# Nanobody substitutions at a loop and helix site on a hydrolase

A phenylalanine in a loop of the target, a hydrolase, lay at the heart of this site, with a leucine-rich helix to one side and more polar residues to the other. All structures and binding outcomes described here were predicted by computation, and none was measured in an experiment.

Target sequence: MIIAVDFDGTISRGEYPAIAGEQPYAGEVLRRLHEQGHYIIIWTCRTGERLLEAVNWLLERRIPFDRVNEHNPENIAQYGPGGRKVYAHCYIDDKNIGGFPGWIACQKEIERMETEYKTSRRHAL

Starting nanobody (VHH) sequence: QVQLVESGGGLVQPGGSLRLSCAASGFYFSYSYMNWVRQPPGKGLEWVSDINDDGSETTYADSVEGRFTIIRDNDKKMVYLQMTSLKTEDTAVYYCARGPRLELLGKVLYFLLYEGQGTQVTVSS

Predicted structure:
Amino acid sequence: MIIAVDFDGTISRGEYPAIAGEQPYAGEVLRRLHEQGHYIIIWTCRTGERLLEAVNWLLERRIPFDRVNEHNPENIAQYGPGGRKVYAHCYIDDKNIGGFPGWIACQKEIERMETEYKTSRRHAL
Amino acid sequence: QVQLVESGGGLVQPGGSLRLSCAASGFYFSYSYMNWVRQPPGKGLEWVSDINDDGSETTYADSVEGRFTIIRDNDKKMVYLQMTSLKTEDTAVYYCARGPRLELLGKVLYFLLYEGQGTQVTVSS
Repeated sequence: MIIAVDFDGTISRGEYPAIAGEQPYAGEVLRRLHEQGHYIIIWTCRTGERLLEAVNWLLERRIPFDRVNEHNPENIAQYGPGGRKVYAHCYIDDKNIGGFPGWIACQKEIERMETEYKTSRRHAL
Repeated sequence: QVQLVESGGGLVQPGGSLRLSCAASGFYFSYSYMNWVRQPPGKGLEWVSDINDDGSETTYADSVEGRFTIIRDNDKKMVYLQMTSLKTEDTAVYYCARGPRLELLGKVLYFLLYEGQGTQVTVSS
């Protein structure tokens, strides 16, 4: 699946613009999701030097992703260039209504959703 | 499950040629940047080359530019490394890897991650 993930307060800890550490299990879960073939889009409000700082921080910690603030190319080809909202099958953000359930819970729910997504894709094709 | 399977290595004399292959499955191959990295005996990983999602852009490490060519076939989910004018310093285990290529503030950023077993290239007279 395509997964859009916020950076500040979701992957990282600290007061913006500081990066004071990693949220519990964030890197471990993202590495597993990426190894499972999920497409990871970092969807962040950071720009310029603050964005470069966040990307370097991710790379130093071996936290994987496929795009930053961009649509998956398949979605552009199928639906056109789209608006400002990044398309994803799910969104991971600490500001979601209901709060952030933690990375372990996110992993379990994504695994459940992937089963339903593959079943729905198979029938649609 | 992401799988990357490298093949095509072997023993070759200096000045010789080899073509490495990487069979990919279990991820959005046609929408991912692909890389070749290598590990010489007793040394760390060294980035060799990358290719963007549609194959329109390629880059090379200075040590291999003009001798190596990276190629992809999105229909077959294959990446190749065509090596010519091989030197003894090209002796290494070669891995294909996936990861983003980003240009931010005039800098190009890569992941140096690998997931397969690699294929051994030995250049010796």

Residues were numbered sequentially along each chain, without an antibody scheme. The binder's first recognition loop, CDR1, met target Gly37, Tyr39 and Glu74, while its long CDR3 covered target Phe65 and the helix bearing Leu52, Val55 and Leu59. Each variant was made from the current lead, initially the starting design, and compared with it.

## CDR3 along the target's Phe65 loop

The P100Y variant ranked worse than the starting design. Binder Pro100 had rested against target Phe65 and Asp66, whereas the tyrosine variant could not be placed reliably. Proline is compact and restrains the backbone, so a large aromatic replacement may have disturbed the fit or the shape of the loop.

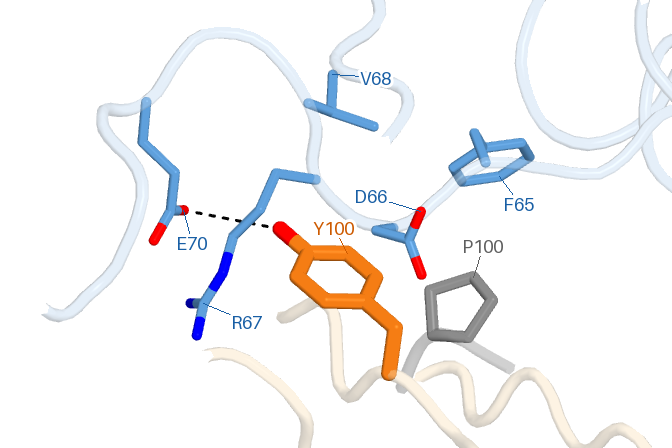
P100Y is shown with the old side chain in gray, the new one in orange, and target Phe65, Asp66, Arg67, Val68 and Glu70 in blue. The close-ups each come from a single predicted structure, whose polar contacts are dashed; a bond that most other predictions lack is treated as absent in the text.

With L112E, predicted affinity was lower. Binder Leu112 had made a backbone hydrogen bond to target Arg62. Glutamate could in principle do the same, but the variant had no dependable pose, leaving the cause unclear.

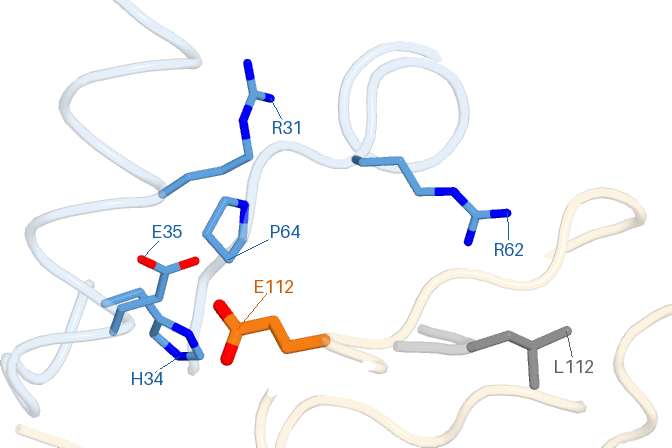
L112E is overlaid on the earlier design's pose, near target His34, Arg62 and Pro64.

## CDR1 beside target Gly37 and Tyr39

Y31G ranked far better and became the current lead. Binder Tyr31 had leaned on target Pro73 and Glu74, with a backbone hydrogen bond to target Tyr39. Gly31 kept that bond and added backbone bonds to target Arg67 and Glu74. Binder Tyr28 and Ser30 also gained contact with Glu74, while binder Leu113 lost its packing against target Arg62. Removing the bulky ring probably let CDR1 settle closer to the surface.

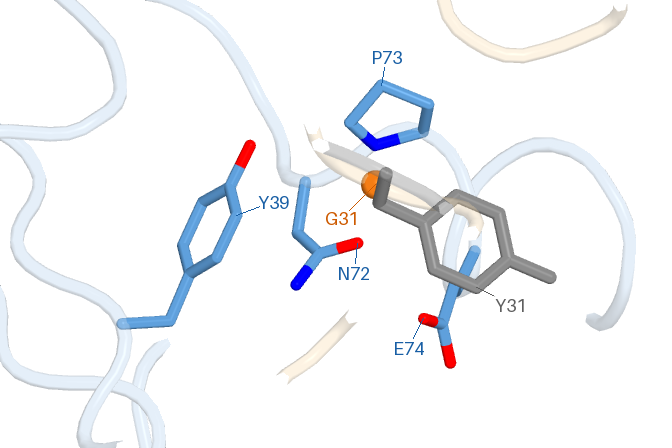
Y31G is shown with target Tyr39, Asn72, Pro73 and Glu74.

The F27H variant was expected to be a much weaker binder. Binder Phe27 had lain against target Gly37, where the absence of a side chain can let a flat ring approach the backbone. The smaller, more polar histidine may have covered this spot poorly, though no trustworthy pose was available to check.

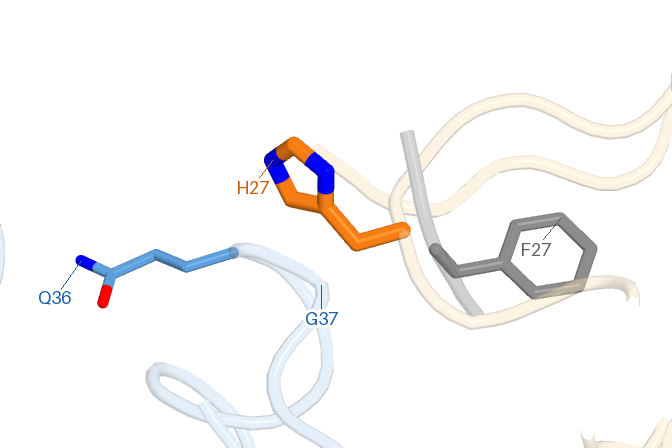
F27H is shown beside target Gln36 and Gly37.

## CDR3 around target Leu59 and Pro64

F111N was predicted to be neutral and was not carried forward. In the current lead, binder Phe111 touched target Leu59, Arg62 and Pro64. Asn111 kept the Leu59 contact and hydrogen-bonded to the backbone of target Ile63, while binder Leu102 lost touch with target Val55. The polar bond plausibly offset the reduced packing.

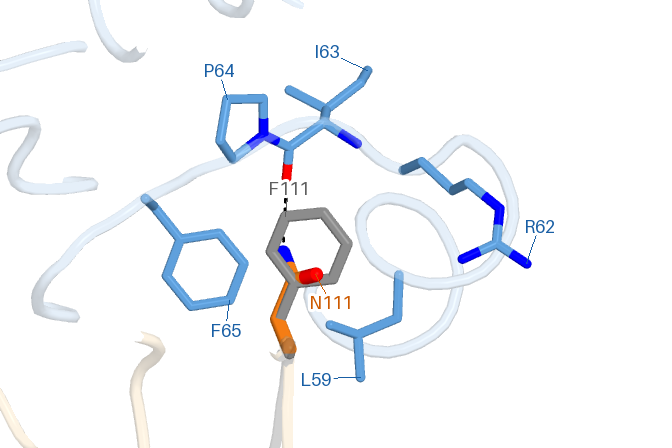
F111N is shown with target Leu59, Arg62, Ile63, Pro64 and Phe65.

F111Y left predicted affinity about the same, so the current lead stood. Binder Tyr111 sat against target Leu59, Pro64 and Phe65 and formed a hydrogen bond to the Phe65 backbone, but lacked the contact with target Arg62. A hydroxyl must give up water to make such a bond, which may be why there was no net gain.

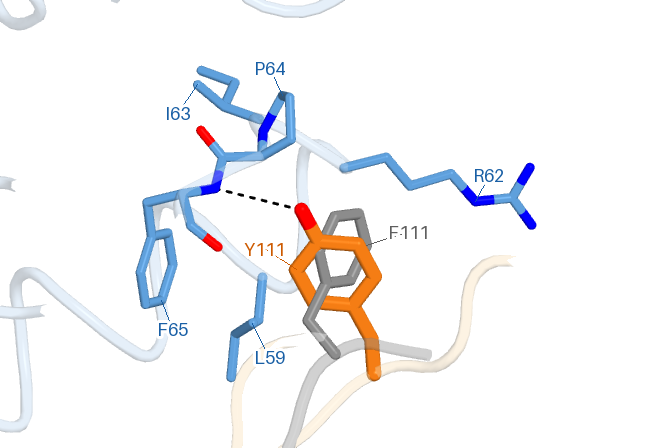
F111Y is shown among target Leu59, Arg62, Ile63, Pro64 and Phe65.

The modelled interaction got weaker with Y110L. Binder Tyr110 had only grazed target Leu59, and leucine made no consistent contact with the target. Farther away, binder Gly31 lost its backbone bond to target Arg67. The local contacts explained little, although the tyrosine may have supported the binder's own loop structure.

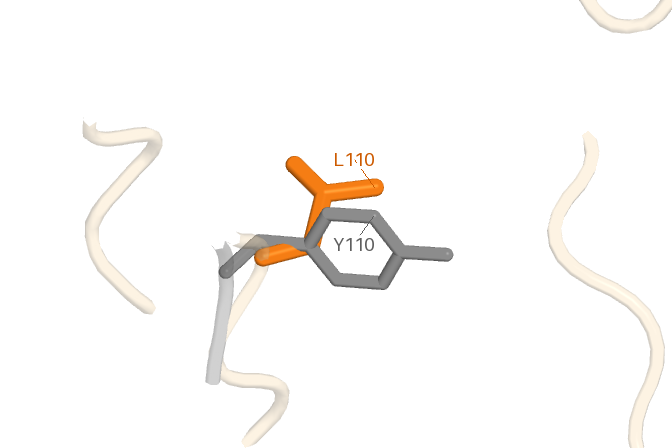
Y110L is shown with no target residue near enough to be drawn.

Together, P100Y and L104M ranked far worse. Binder Pro100 had contacted target Phe65 and Asp66, and binder Leu104 had nestled among target Leu51, Leu52 and Val55. The variant's placement was uncertain. P100Y had already ranked worse in the starting design, but L104M was not tried alone, so its share could not be assigned.

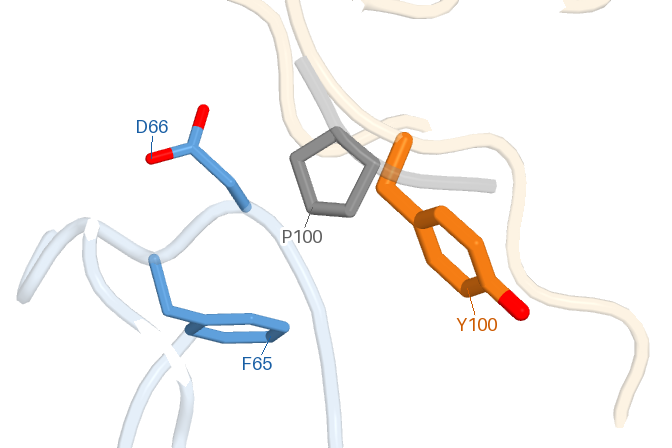
P100Y from the double variant is overlaid on the earlier design's pose, beside target Phe65 and Asp66.

For F111M, predicted affinity was far higher, and this variant became the current lead, retaining Y31G. Binder Met111 touched target Leu59, Arg62 and Pro64 just as phenylalanine had, so the contacts alone did not explain the gain. A flexible, nonpolar chain may have followed this surface more closely than a rigid ring or a short amide.

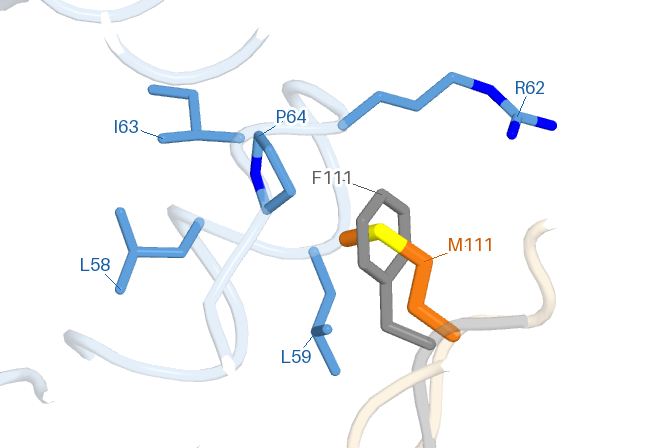
F111M is shown with target Leu58, Leu59, Arg62, Ile63 and Pro64.

## The target's Tyr39 flank and hydrophobic face

Y28V was predicted to be strongly deleterious. Binder Tyr28 had spanned target Met1, Ile2, Tyr39 and Glu74, but valine reached only Tyr39 and Glu74. Binder Ser30 and Gly31 also lost their backbone bonds to Glu74. New hydrogen bonds, from Ser30 to Glu74 and from the backbone of binder Leu112 to target Arg62, evidently did not compensate. The long aromatic side chain seemed both to reach the target's N-terminus and to position CDR1.

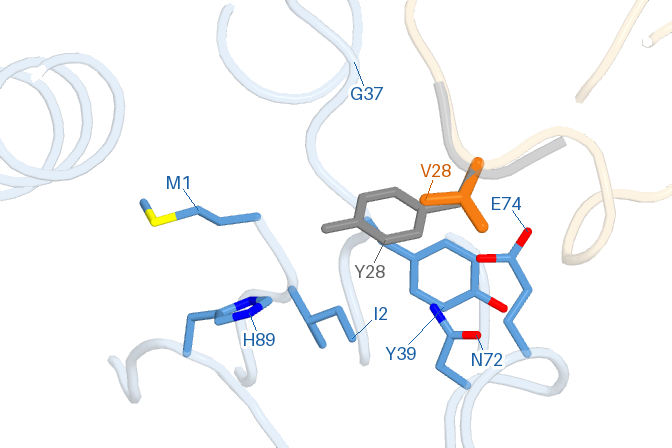
Y28V is shown with nearby target residues, including Met1, Ile2, Tyr39 and Glu74.

The L102Y variant ranked worse. Binder Leu102 had fitted against target Phe65 and Val68, whereas tyrosine kept Val68 and exchanged Phe65 for target Leu51 and Val55. Binder Pro100 and Leu104 picked up other contacts, but Leu104 left Val55, and binder Leu109 and Met111 both left target Leu59. The larger ring appeared to rearrange CDR3 at the expense of its packing on the helix.

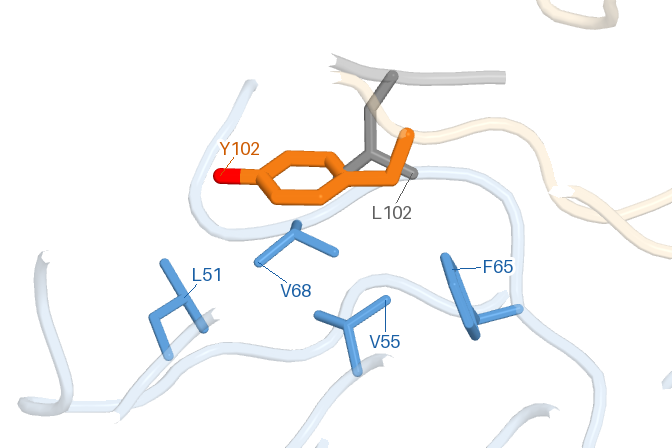
L102Y is shown among target Leu51, Val55, Phe65 and Val68.

P100I made the modelled interaction much weaker. Binder Pro100 had lain on target Phe65 and Asp66, and no reliable arrangement emerged with isoleucine. Considered alongside the tyrosine variant, this suggested that hydrophobic bulk could not replace proline's shape or backbone restraint.

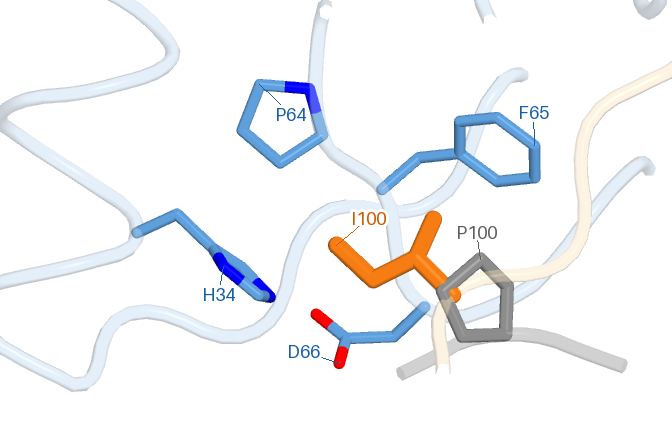
P100I is overlaid on the earlier design's pose, with target His34, Pro64, Phe65 and Asp66.

With M111E, the nanobody was expected to be a weaker binder. Where binder Met111 had packed against target Leu59, Arg62 and Pro64, glutamate only brushed Leu59 and Arg62, and binder Leu109 also lost Leu59. No salt bridge formed despite the nearby arginine. A charged group was probably too costly to bury on this largely nonpolar patch.

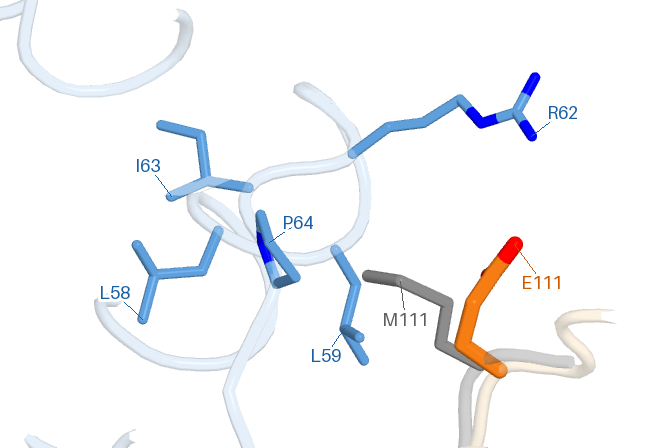
M111E is shown near target Leu58, Leu59, Arg62, Ile63 and Pro64.

G31L ranked about level with the current lead and was not kept. Binder Leu31 retained the backbone bond to target Tyr39, lost those to target Arg67 and Glu74, and laid its side chain on target Tyr39, Asn72, Pro73 and Glu74. Binder Tyr28 and Ser30 let go of Glu74, although Tyr28 gained a bond to the backbone of target Met1. New contacts apparently balanced the lost ones, suggesting that the earlier gain owed more to removing tyrosine than to any need for glycine.

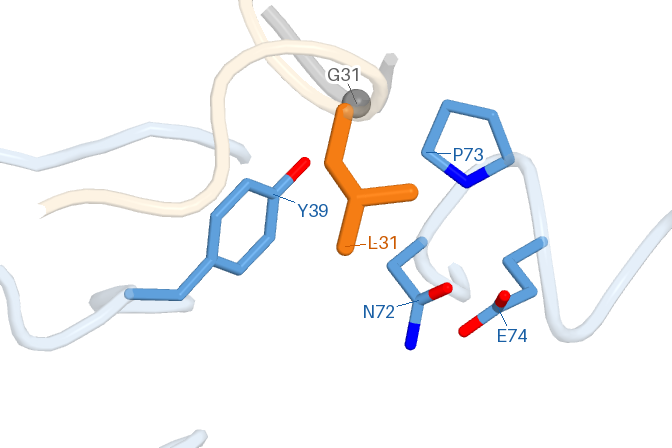
G31L is shown beside target Tyr39, Asn72, Pro73 and Glu74.

Predicted affinity was lower for L102T. Binder Thr102 still touched target Val68 but lacked leucine's contact with target Phe65. As with L102Y, binder Pro100 gained contact with target Leu59 and Pro64, while binder Leu109 and Met111 lost Leu59. Since both a larger and a smaller residue did worse, leucine's size and nonpolar character seemed well matched to this spot.

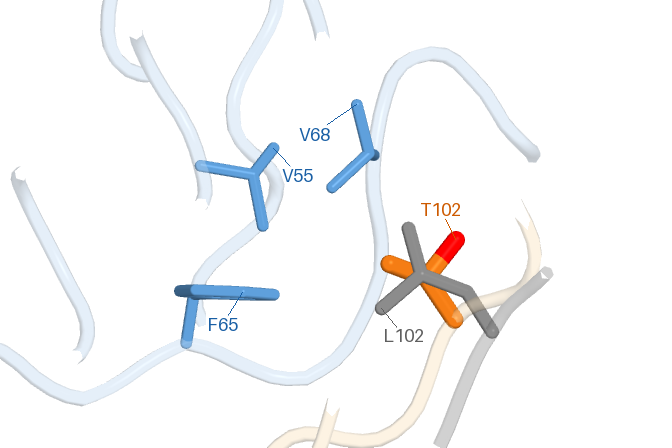
L102T is shown with target Val55, Phe65 and Val68.

## The base of CDR3 near target His34 and Phe65

The variant combining M111N and L113S ranked better and became the current lead. Binder Asn111 kept methionine's contact with target Leu59, gave up target Arg62 and Pro64, touched target Phe65 and bonded to the backbone of target Ile63. Binder Leu113 had only skimmed target His34 and Pro64, whereas Ser113 hydrogen-bonded to His34. Binder Arg98 gained packing on His34 too, while binder Leu109 lost target Leu52 and Val55. Asparagine had earlier only matched phenylalanine, hinting at a role for the serine, but L113S was not tried alone and the gain belonged to the pair.

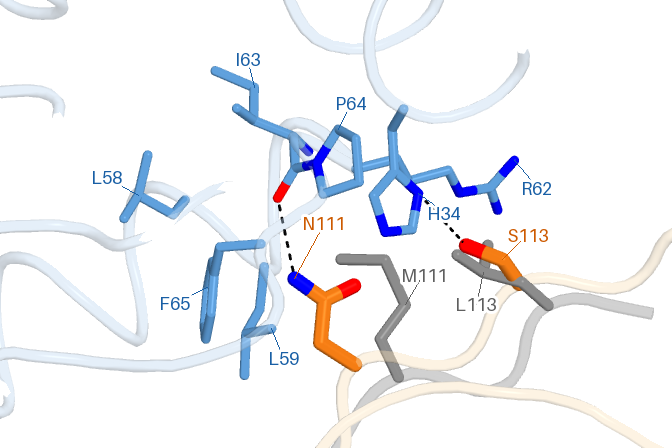
M111N and L113S are shown with target residues including His34, Leu59, Ile63 and Phe65.

P100M was predicted to be deleterious. Binder Met100 kept proline's contacts with target Phe65 and Asp66 and also reached target Arg67. Binder Leu102 and Leu109 regained target Val55, but binder Ser113 lost its hydrogen bond to target His34. The extra packing may have come at the cost of the loop geometry that proline maintained.

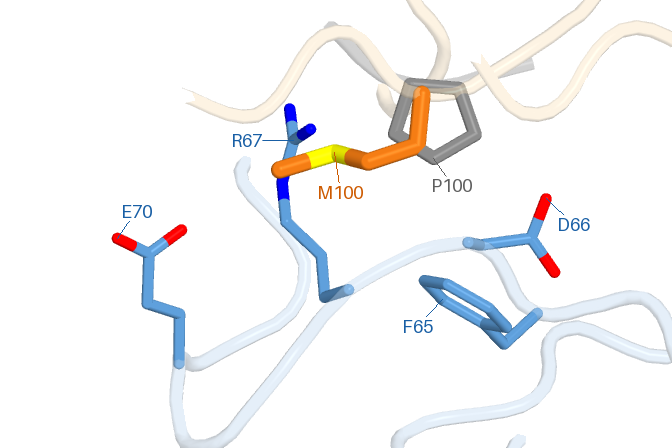
P100M is shown beside target Phe65, Asp66, Arg67 and Glu70.

## The whole interface

The best design overall carried Y31G, F111N and L113S, and ranked far better than the start. Its interface was predicted with confidence.

Final sequence: QVQLVESGGGLVQPGGSLRLSCAASGFYFSGSYMNWVRQPPGKGLEWVSDINDDGSETTYADSVEGRFTIIRDNDKKMVYLQMTSLKTEDTAVYYCARGPRLELLGKVLYNLSYEGQGTQVTVSS

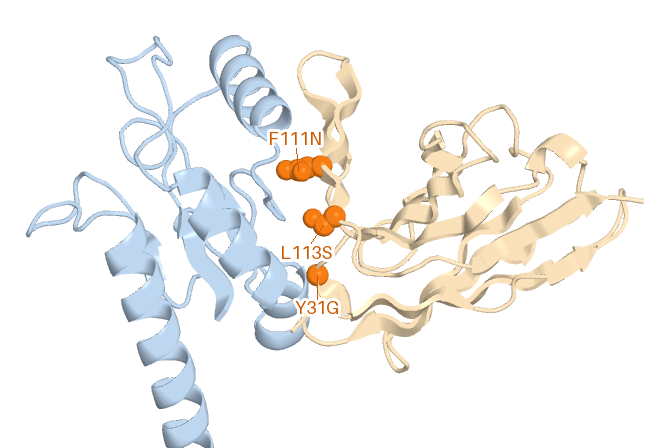
The final complex is shown with the target in pale blue, the binder in pale orange and the side chains that differ from the start as orange spheres.

## What the target wanted from a binder

In CDR1, the predictions favored Phe27 over target Gly37 and Tyr28 reaching target Met1, Ile2, Tyr39 and Glu74. Binder position 31 did best with glycine or leucine. In CDR3, they favored Pro100 and Leu102 around target Phe65, along with Tyr110 despite its slight contact. At binder position 111, beside target Leu59, methionine was the best single substitution, and asparagine ranked higher still when paired with a small, polar Ser113 facing target His34.

Binder Leu104, Leu105 and Leu109 covered the target's helix, Asp53 formed a salt bridge with target Arg67, Arg98 hydrogen-bonded to target His34, and Val2 paired its backbone with that of target Glu35. None was varied alone, so their importance rested on the modelled contacts.

The predictions argued against replacing binder Pro100, or placing histidine at binder position 27, valine at 28, tyrosine at 31, tyrosine or threonine at 102, leucine at 110, or glutamate at 111 or 112. Overall, they favored well-fitted nonpolar side chains on the target's hydrophobic face and uncharged hydrogen-bonding groups along its rim.